Antibody mutations at a helix and loop of a helix-turn-helix protein

A valine near the end of a helix sits in the middle of this site, with a short glycine-containing loop just beyond it and charged side chains around it. The target is a helix-turn-helix protein from Bacillota, possibly one domain of a larger chain, and the binder is an antibody Fv.

Target sequence: MIQERKVHENVELIRVAKGVTKKYIADKLGLSLQGYRHIGNGAVSLDVERLKIIADALGEDVKIFFKSELTDEVINRINNSIHNK

Starting Fv: VH: EVQLQESGPSLVKPSQTLSLTCSVTGDSITSEFWSWIRKFPGNKLEYMGYIYDIRVIFYHPSLKSRISITRDTSKNQHYLQLSSVTTEDTATYYCANEDGDYWGEGTLVTVSA VL: DIVLTQSPATLSVTPGDSVSLSCRASQSVDDELHWYQQKSHESPRLLIKYANELQSGIPSRFSGSGSGTDFTLSINSVETEDFGMYFCQQLLELPFTFGGGTKLEIK

Predicted starting complex, target first:
Amino acid sequence: MIQERKVHENVELIRVAKGVTKKYIADKLGLSLQGYRHIGNGAVSLDVERLKIIADALGEDVKIFFKSELTDEVINRINNSIHNK
Amino acid sequence: EVQLQESGPSLVKPSQTLSLTCSVTGDSITSEFWSWIRKFPGNKLEYMGYIYDIRVIFYHPSLKSRISITRDTSKNQHYLQLSSVTTEDTATYYCANEDGDYWGEGTLVTVSA
Amino acid sequence: DIVLTQSPATLSVTPGDSVSLSCRASQSVDDELHWYQQKSHESPRLLIKYANELQSGIPSRFSGSGSGTDFTLSINSVETEDFGMYFCQQLLELPFTFGGGTKLEIK
């Protein structure tokens, strides 16, 4: 990797890896579906308090979203538990 | 505005690999996974899997040993391969976006000797 | 896997009747349930997202209700173009699953 991924990109990777809908996260944040889409695609900045709610909703430590290496480790764990039996 | 179209052979022999392409035109939806779904004779729908990117792919556990989903972002296409097919894989195959707003027209694939 | 059971399997009605189609989940799916219509020789058409969110372009005679395990798609005053198959889909838990469908047909 030449460049670290943005926090919202790491959030979306984990959300999709776990099969969690955008609606589920939007509800936890008190946002409309479109409101979450703007956060997920980076059109609206993701503040730390919302990130804490997202991390709790996804069942992960918030720190993993700040480091793509940590995000990738979680993705590998999820893939091994769901896909690799 | 977004349009999906499946393409590939309509007849495949048992034991061969079924290969399909989904072409996406219109707005590119970058924050979505892309699904393959099939409909069997008798109107049963099965969610086969999805791809978000190379590291995040889901396969239905019953298909895991035989299925591969890949994408080519430069062509705005994603692909389904299903190996070792039998007549039980005869179905209409669809691609769809994450939210289910957009579906391809579907392509009937018949597996027959 | 979460099993979705749709009932009735077939529903025969006259245009103008109002109908309700049932989808029951084997465990709670919260509101993570979509409804699709599929007419002969067409792809599925999304009617309702998330139990009750009517999609743009879908006639207001369609509505969805329910949460948890019991969901209903209602069609107020069925029109001739409404005949076809109706499927529910849950999106709470992988693998995502569909119901077996309800066939809405002319009496």

The structures are computed, and every binding outcome is a prediction drawn from them, with nothing measured. Numbering runs sequentially along each chain. Binder residues are marked VH or VL, and unmarked residues belong to the target.

At the start, VH F33, Y50, Y52 and V56 surround the valine, V16, while VL side chains cover G19, T21 and K23. Salt bridges reach R15, K23, R37 and D72. Each trial is compared with the reference, the best design up to that point.

1. VH Y50P replaces a CDR-H2 tyrosine that rests against V16 and hydrogen-bonds to its backbone. Against the reference, the variant is predicted to bind far more weakly. No reliable pose emerges. Proline has neither the reach nor the hydroxyl of tyrosine, and it may also distort the strand that carries it.

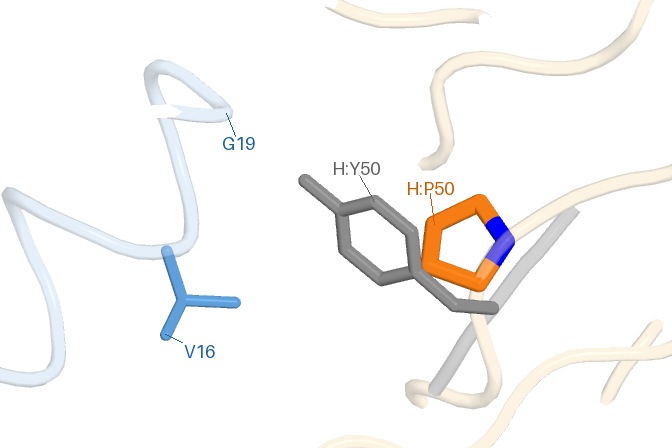
VH Y50P near V16 and G19, overlaid on the earlier pose, with the old side chain gray, the new one orange and target residues blue. Each close-up shows one of several predicted models, with close polar atoms joined by dashes; some don't hold up in repeat predictions, and the text doesn't count them.

2. VH Y50R changes the same tyrosine, and VH Y52W changes a nearby one that contacts L13 and V16. The predicted effect on binding is a large reduction. Again the complex cannot be placed with confidence. A charge and a bulkier ring may both suit this nonpolar patch poorly, but their effects cannot be separated.

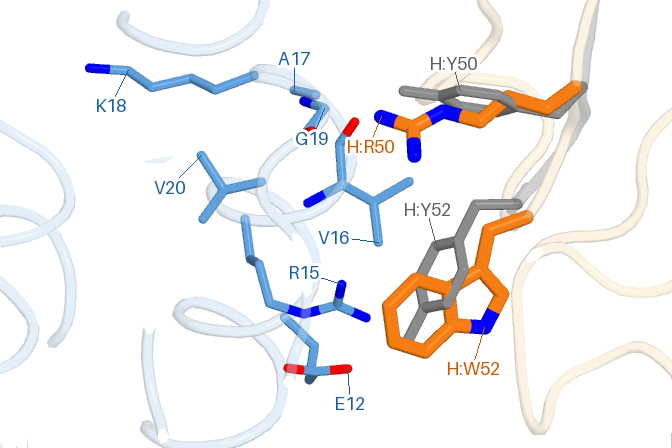
VH Y50R and Y52W, overlaid on the earlier pose, beside E12 and target residues R15 to V20.

3. VL E32Q alters a CDR-L1 glutamate that lies against T21 and hydrogen-bonds to it. Predicted binding after the mutation is stronger, and the variant becomes the reference. Glutamine keeps the same interactions with T21, and VH Y59 gains contact with H83. The local contacts do not explain the gain, though a neutral amide may be easier to bury than a carboxylate, particularly with acidic D27 in the vicinity.

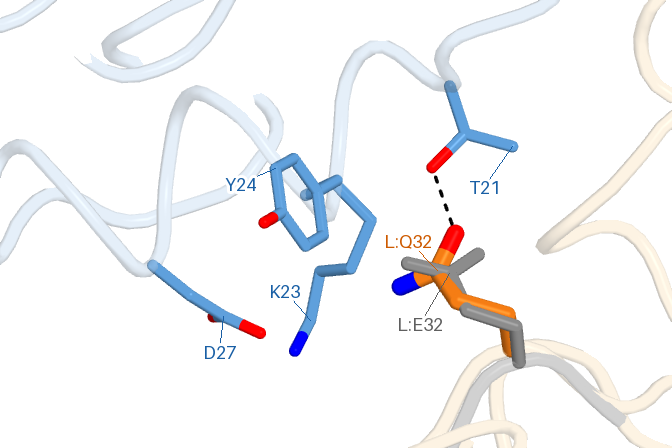
VL E32Q with T21, K23, Y24 and D27.

4. VH D53S changes an aspartate that grazes L13, and VL Y50L changes a CDR-L2 tyrosine lying across T21 and K23. Modelled binding falls steeply. The prediction settles on no dependable arrangement. Losing the flat VL ring is the likelier cause, since it makes the more substantial contact, but neither mutation is tested alone.

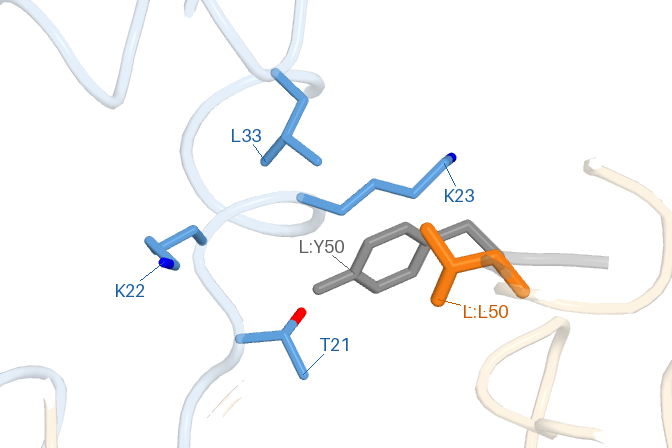
VL Y50L with T21, K22, K23 and L33.

5. VL D31E lengthens an aspartate that forms a salt bridge with K23 but also sits near the like charge of D27. VL Y50F removes the hydroxyl from the ring over T21 and K23. The pair leaves predicted binding about as it was, and the reference stands. Phenylalanine preserves the ring's contacts, while VL E31 has no lasting contact with the target. The hydroxyl and this salt bridge both appear dispensable.

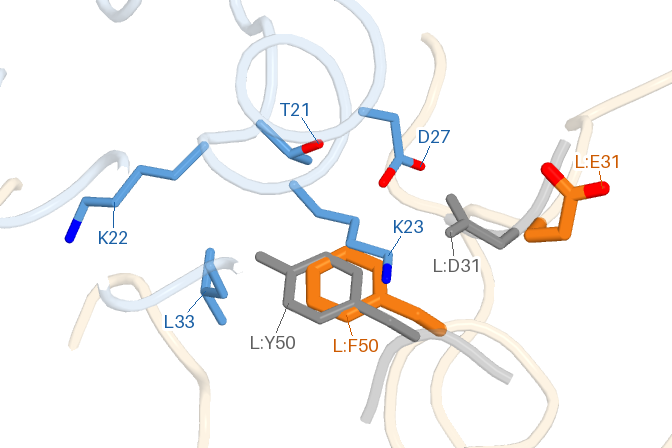
VL Y50F and D31E with T21, K22, K23, D27 and L33.

6. VL Q32P and VL Y50S replace the glutamine hydrogen-bonded to T21 and the tyrosine covering T21 and K23. This variant is expected to bind much more weakly than the reference. Proline only brushes T21, and serine reaches K23 alone. The bridge from VL D31 to K23 and the contact of VH Y59 with H83 also disappear. New bridges from VH E32 to K22 and VH D101 to R37 do not compensate, which suggests that covering T21 matters more than adding ion pairs.

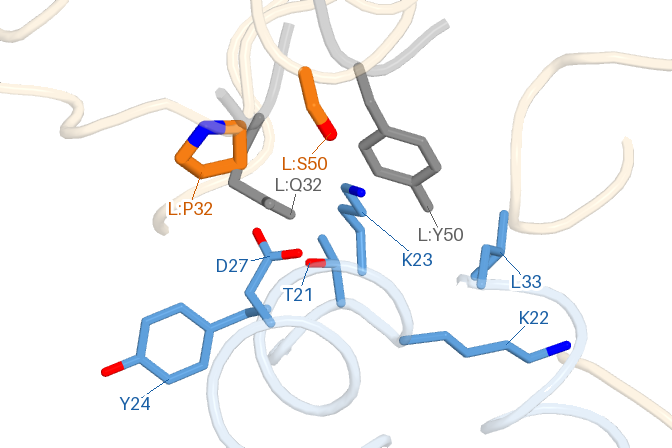
VL Q32P and Y50S with target residues T21 to Y24, D27 and L33.

7. VH D53H replaces the aspartate at the edge of L13, and VL D31E again lengthens the partner of K23. Judged against the reference, the computed effect is roughly neutral. Histidine settles against L13, and VH Y52 gains contact with E12. However, VL E31 loses the bridge while staying near D27, and the hold on H83 loosens. Small gains and losses may cancel.

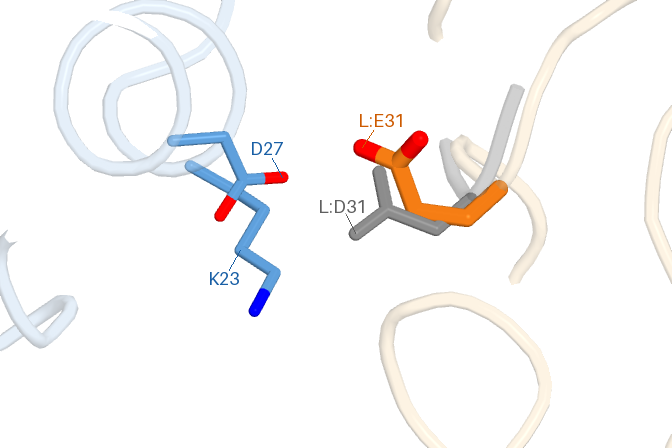
VL D31E with K23 and D27.

8. VH Y59R replaces the tyrosine touching H83, and VL D31S removes the charge between K23 and D27. Binding afterwards is predicted to be about the same. Neither new residue keeps a consistent target contact, so both positions seem peripheral. At VL 31, attraction to K23 may have been offset by repulsion from D27.

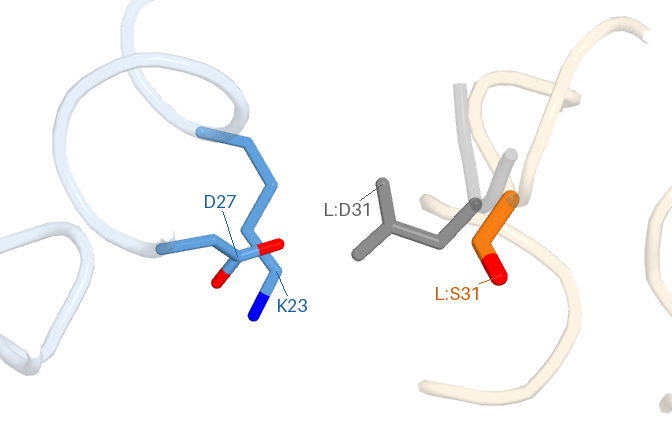
VL D31S with K23 and D27.

9. VL L91D changes a CDR-L3 leucine that makes only glancing contact with G19 and T21. Predicted binding goes down sharply. Aspartate still skims T21, but VL Q32 loses its hydrogen bond and packing there, and VH Y59 leaves H83. The leucine probably supports its neighbours in a sheltered spot where a charge is costly. A residue can thus matter despite little direct contact.

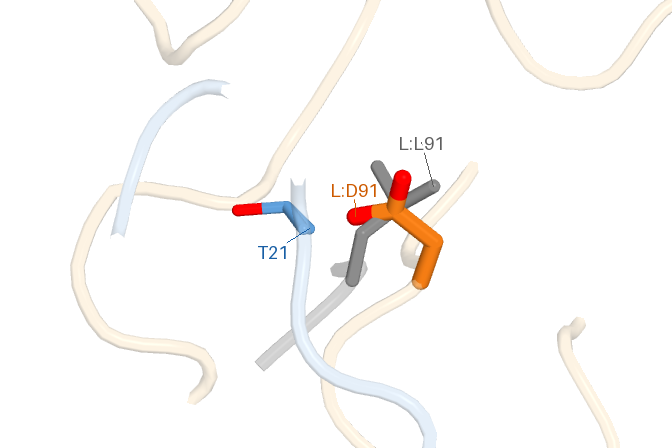
VL L91D with T21.

10. VH F33Q and VH Y52S replace two aromatic residues, the first against V16 and the second against L13 and V16. Together they greatly reduce modelled binding. Both polar replacements scarcely reach V16. VH R55 loses its backbone hydrogen bond to N79 and VH V56 leaves I75, although VH I54 now meets L13 and VH E32 pairs with K22. Stripping both rings probably loosens the fit around the helix, with the share of each unknown.

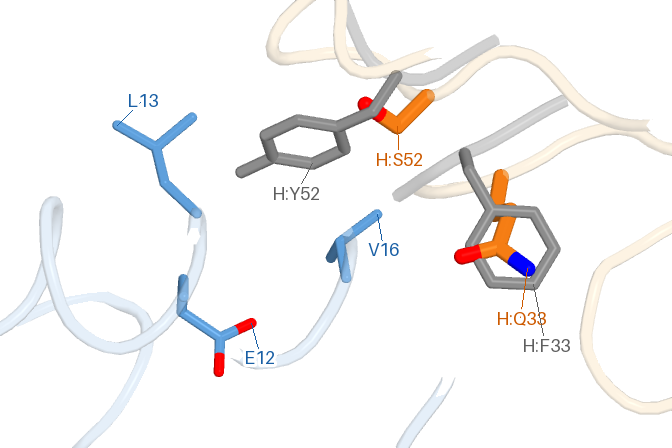
VH F33Q and Y52S with E12, L13 and V16.

11. VH Y50N and VL Y50H change the tyrosine bonded to the V16 backbone and the one spanning T21 and K23. Relative to the reference, the variant is predicted to bind far less tightly. Asparagine makes no persistent contact, and histidine retains K23 but loses T21. Both replacements seem too short to cover what the tyrosines did, and either could account for the loss.

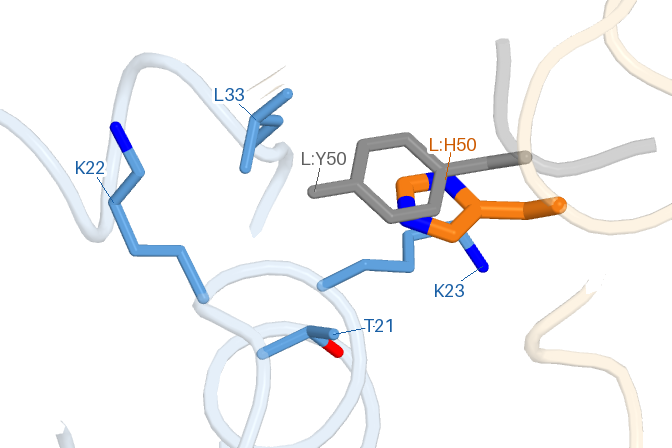
VL Y50H with T21, K22, K23 and L33.

12. VH D99E lengthens a CDR-H3 aspartate paired with R37, and VL L94R replaces a CDR-L3 leucine resting on G19. The predicted effect is an improvement, and both mutations enter the reference. Glutamate now bridges to K22 as well as R37. Arginine lies along K18 and G19 and hydrogen-bonds to the backbone of A17. Backbone carbonyls at the end of a helix generally welcome a positive donor, so either new interaction could supply the gain.

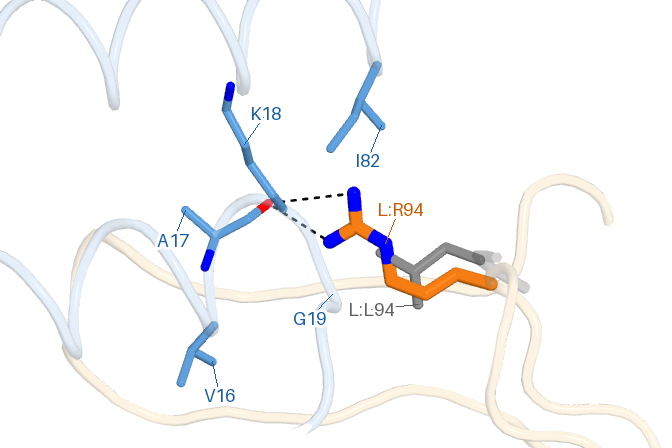
VL L94R with V16, A17, K18, G19 and I82.

13. VH Y52I replaces the tyrosine that now spans E12, L13 and V16, and VL F96P replaces a phenylalanine against G19. Computed binding after these mutations is much weaker. Isoleucine holds only V16, and proline falls out of contact. Broad rings probably suit both places, one stretching along the helix and the other approaching a glycine that has no side chain to obstruct it.

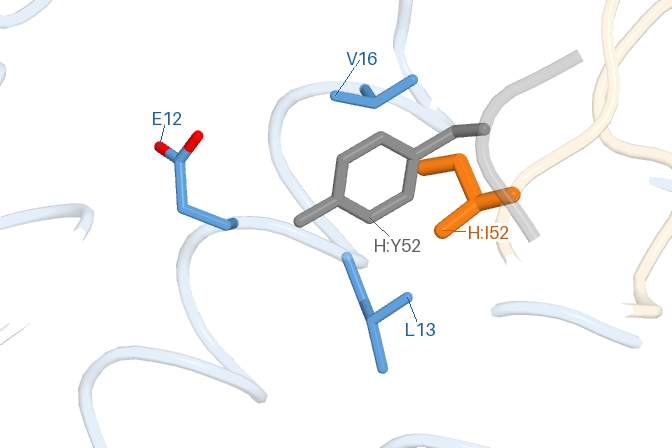
VH Y52I with E12, L13 and V16.

14. VH F33Y adds a hydroxyl to one ring touching V16, while VH Y50P removes the ring that hydrogen-bonds to its backbone. Expected binding drops heavily. No trustworthy pose is found. Since the proline alone was enough to do this in trial 1, little can be learned about VH F33Y.

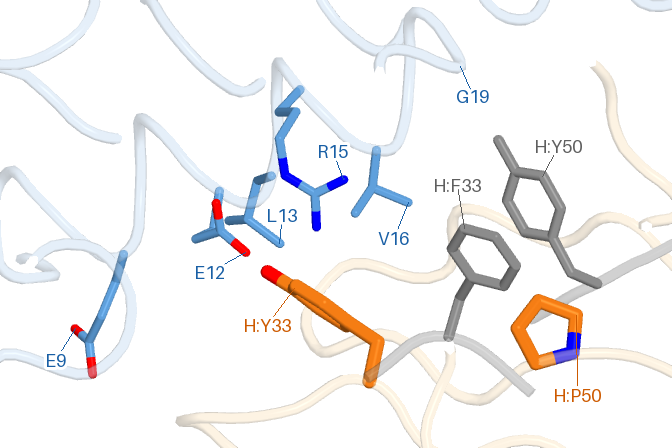
VH F33Y and Y50P with E9, E12, L13, R15, V16 and G19.

15. VL R94E reverses the charge of the residue that bonds to the A17 backbone and contacts K18 and G19. The mutation greatly reduces predicted binding. The model gives no convincing placement. Leucine was workable here without a hydrogen bond, so the acid itself is probably harmful. It may be repelled by the carbonyls at the helix end, despite the positive K18 nearby.

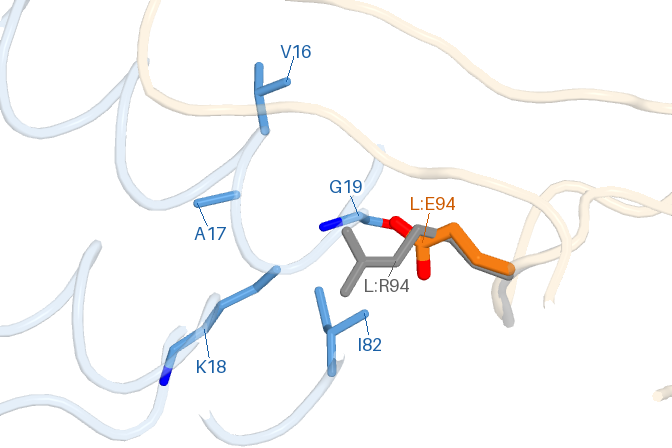
VL R94E, overlaid on the earlier pose, with V16, A17, K18, G19 and I82.

16. VL E93D shortens a CDR-L3 glutamate that has no regular contact with the target. Variant and reference are predicted to bind about equally. Aspartate also stays clear of the target, as fits a conservative change outside the interface.

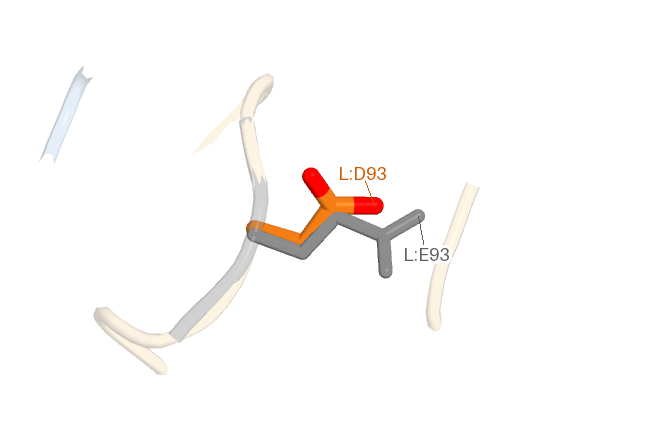
VL E93D, with no target residue close enough to draw.

17. VH F33A and VH W34R change adjacent CDR-H1 residues, the phenylalanine against V16 and a tryptophan that makes no sustained target contact. The modelled effect on binding is an improvement, and the variant becomes the reference. Alanine only grazes V16 and arginine stays away from the target, so the contacts do not explain the result. The VH 33 ring is dispensable in this context, which points toward VH Y52S as the costlier change in trial 10, without proving it.

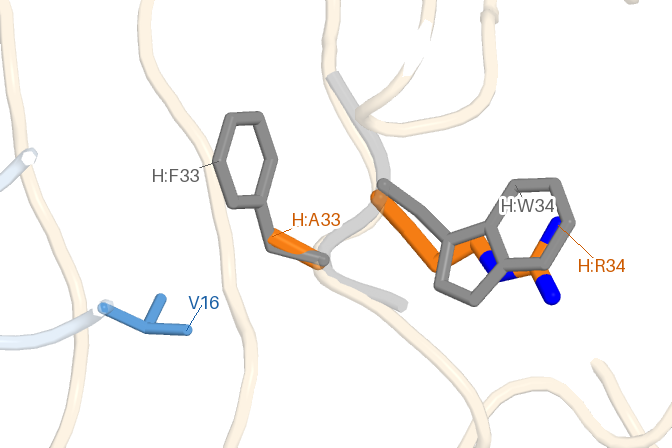
VH F33A and W34R with V16.

The best design is that of trial 17, which carries VH F33A, W34R and D99E with VL E32Q and L94R. Its interface is modelled with confidence, and it is predicted to bind far better than the starting Fv.

Final Fv: VH: EVQLQESGPSLVKPSQTLSLTCSVTGDSITSEARSWIRKFPGNKLEYMGYIYDIRVIFYHPSLKSRISITRDTSKNQHYLQLSSVTTEDTATYYCANEEGDYWGEGTLVTVSA VL: DIVLTQSPATLSVTPGDSVSLSCRASQSVDDQLHWYQQKSHESPRLLIKYANELQSGIPSRFSGSGSGTDFTLSINSVETEDFGMYFCQQLLERPFTFGGGTKLEIK

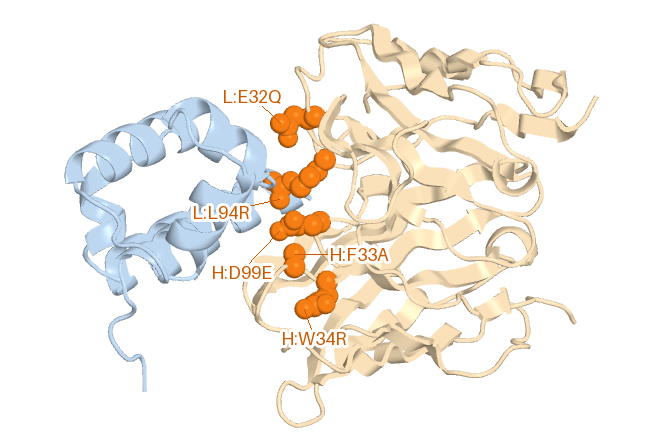
The final complex, with the target pale blue, the binder pale orange and side chains that differ from the start as orange spheres.

The predictions favor a binder that covers V16 and the loop beyond it. Tyrosine at VH 50 supplies packing and a backbone hydrogen bond at V16, and tyrosine at VH 52 spans E12, L13 and V16. Over the loop, they favor neutral glutamine at VL 32, leucine at VL 91, tyrosine or phenylalanine at VL 50 and phenylalanine at VL 96. The evidence for VH 52, VL 50 and VL 96 comes only from paired mutations.

Around this core, the favored design has long charged side chains, with arginine at VL 94 reaching the A17 backbone and glutamate at VH 99 between K22 and R37. The bridges from VH R55 to D72, VH E98 to R15 and VL E53 to K23 persist but are untested. VL 31, VL 93 and VH 59 tolerate the changes tried, and VH 33 need not be aromatic. The predictions disfavor acids at VL 91 and VL 94, proline at VH 50, and combinations that exchange the central tyrosines for short or polar side chains.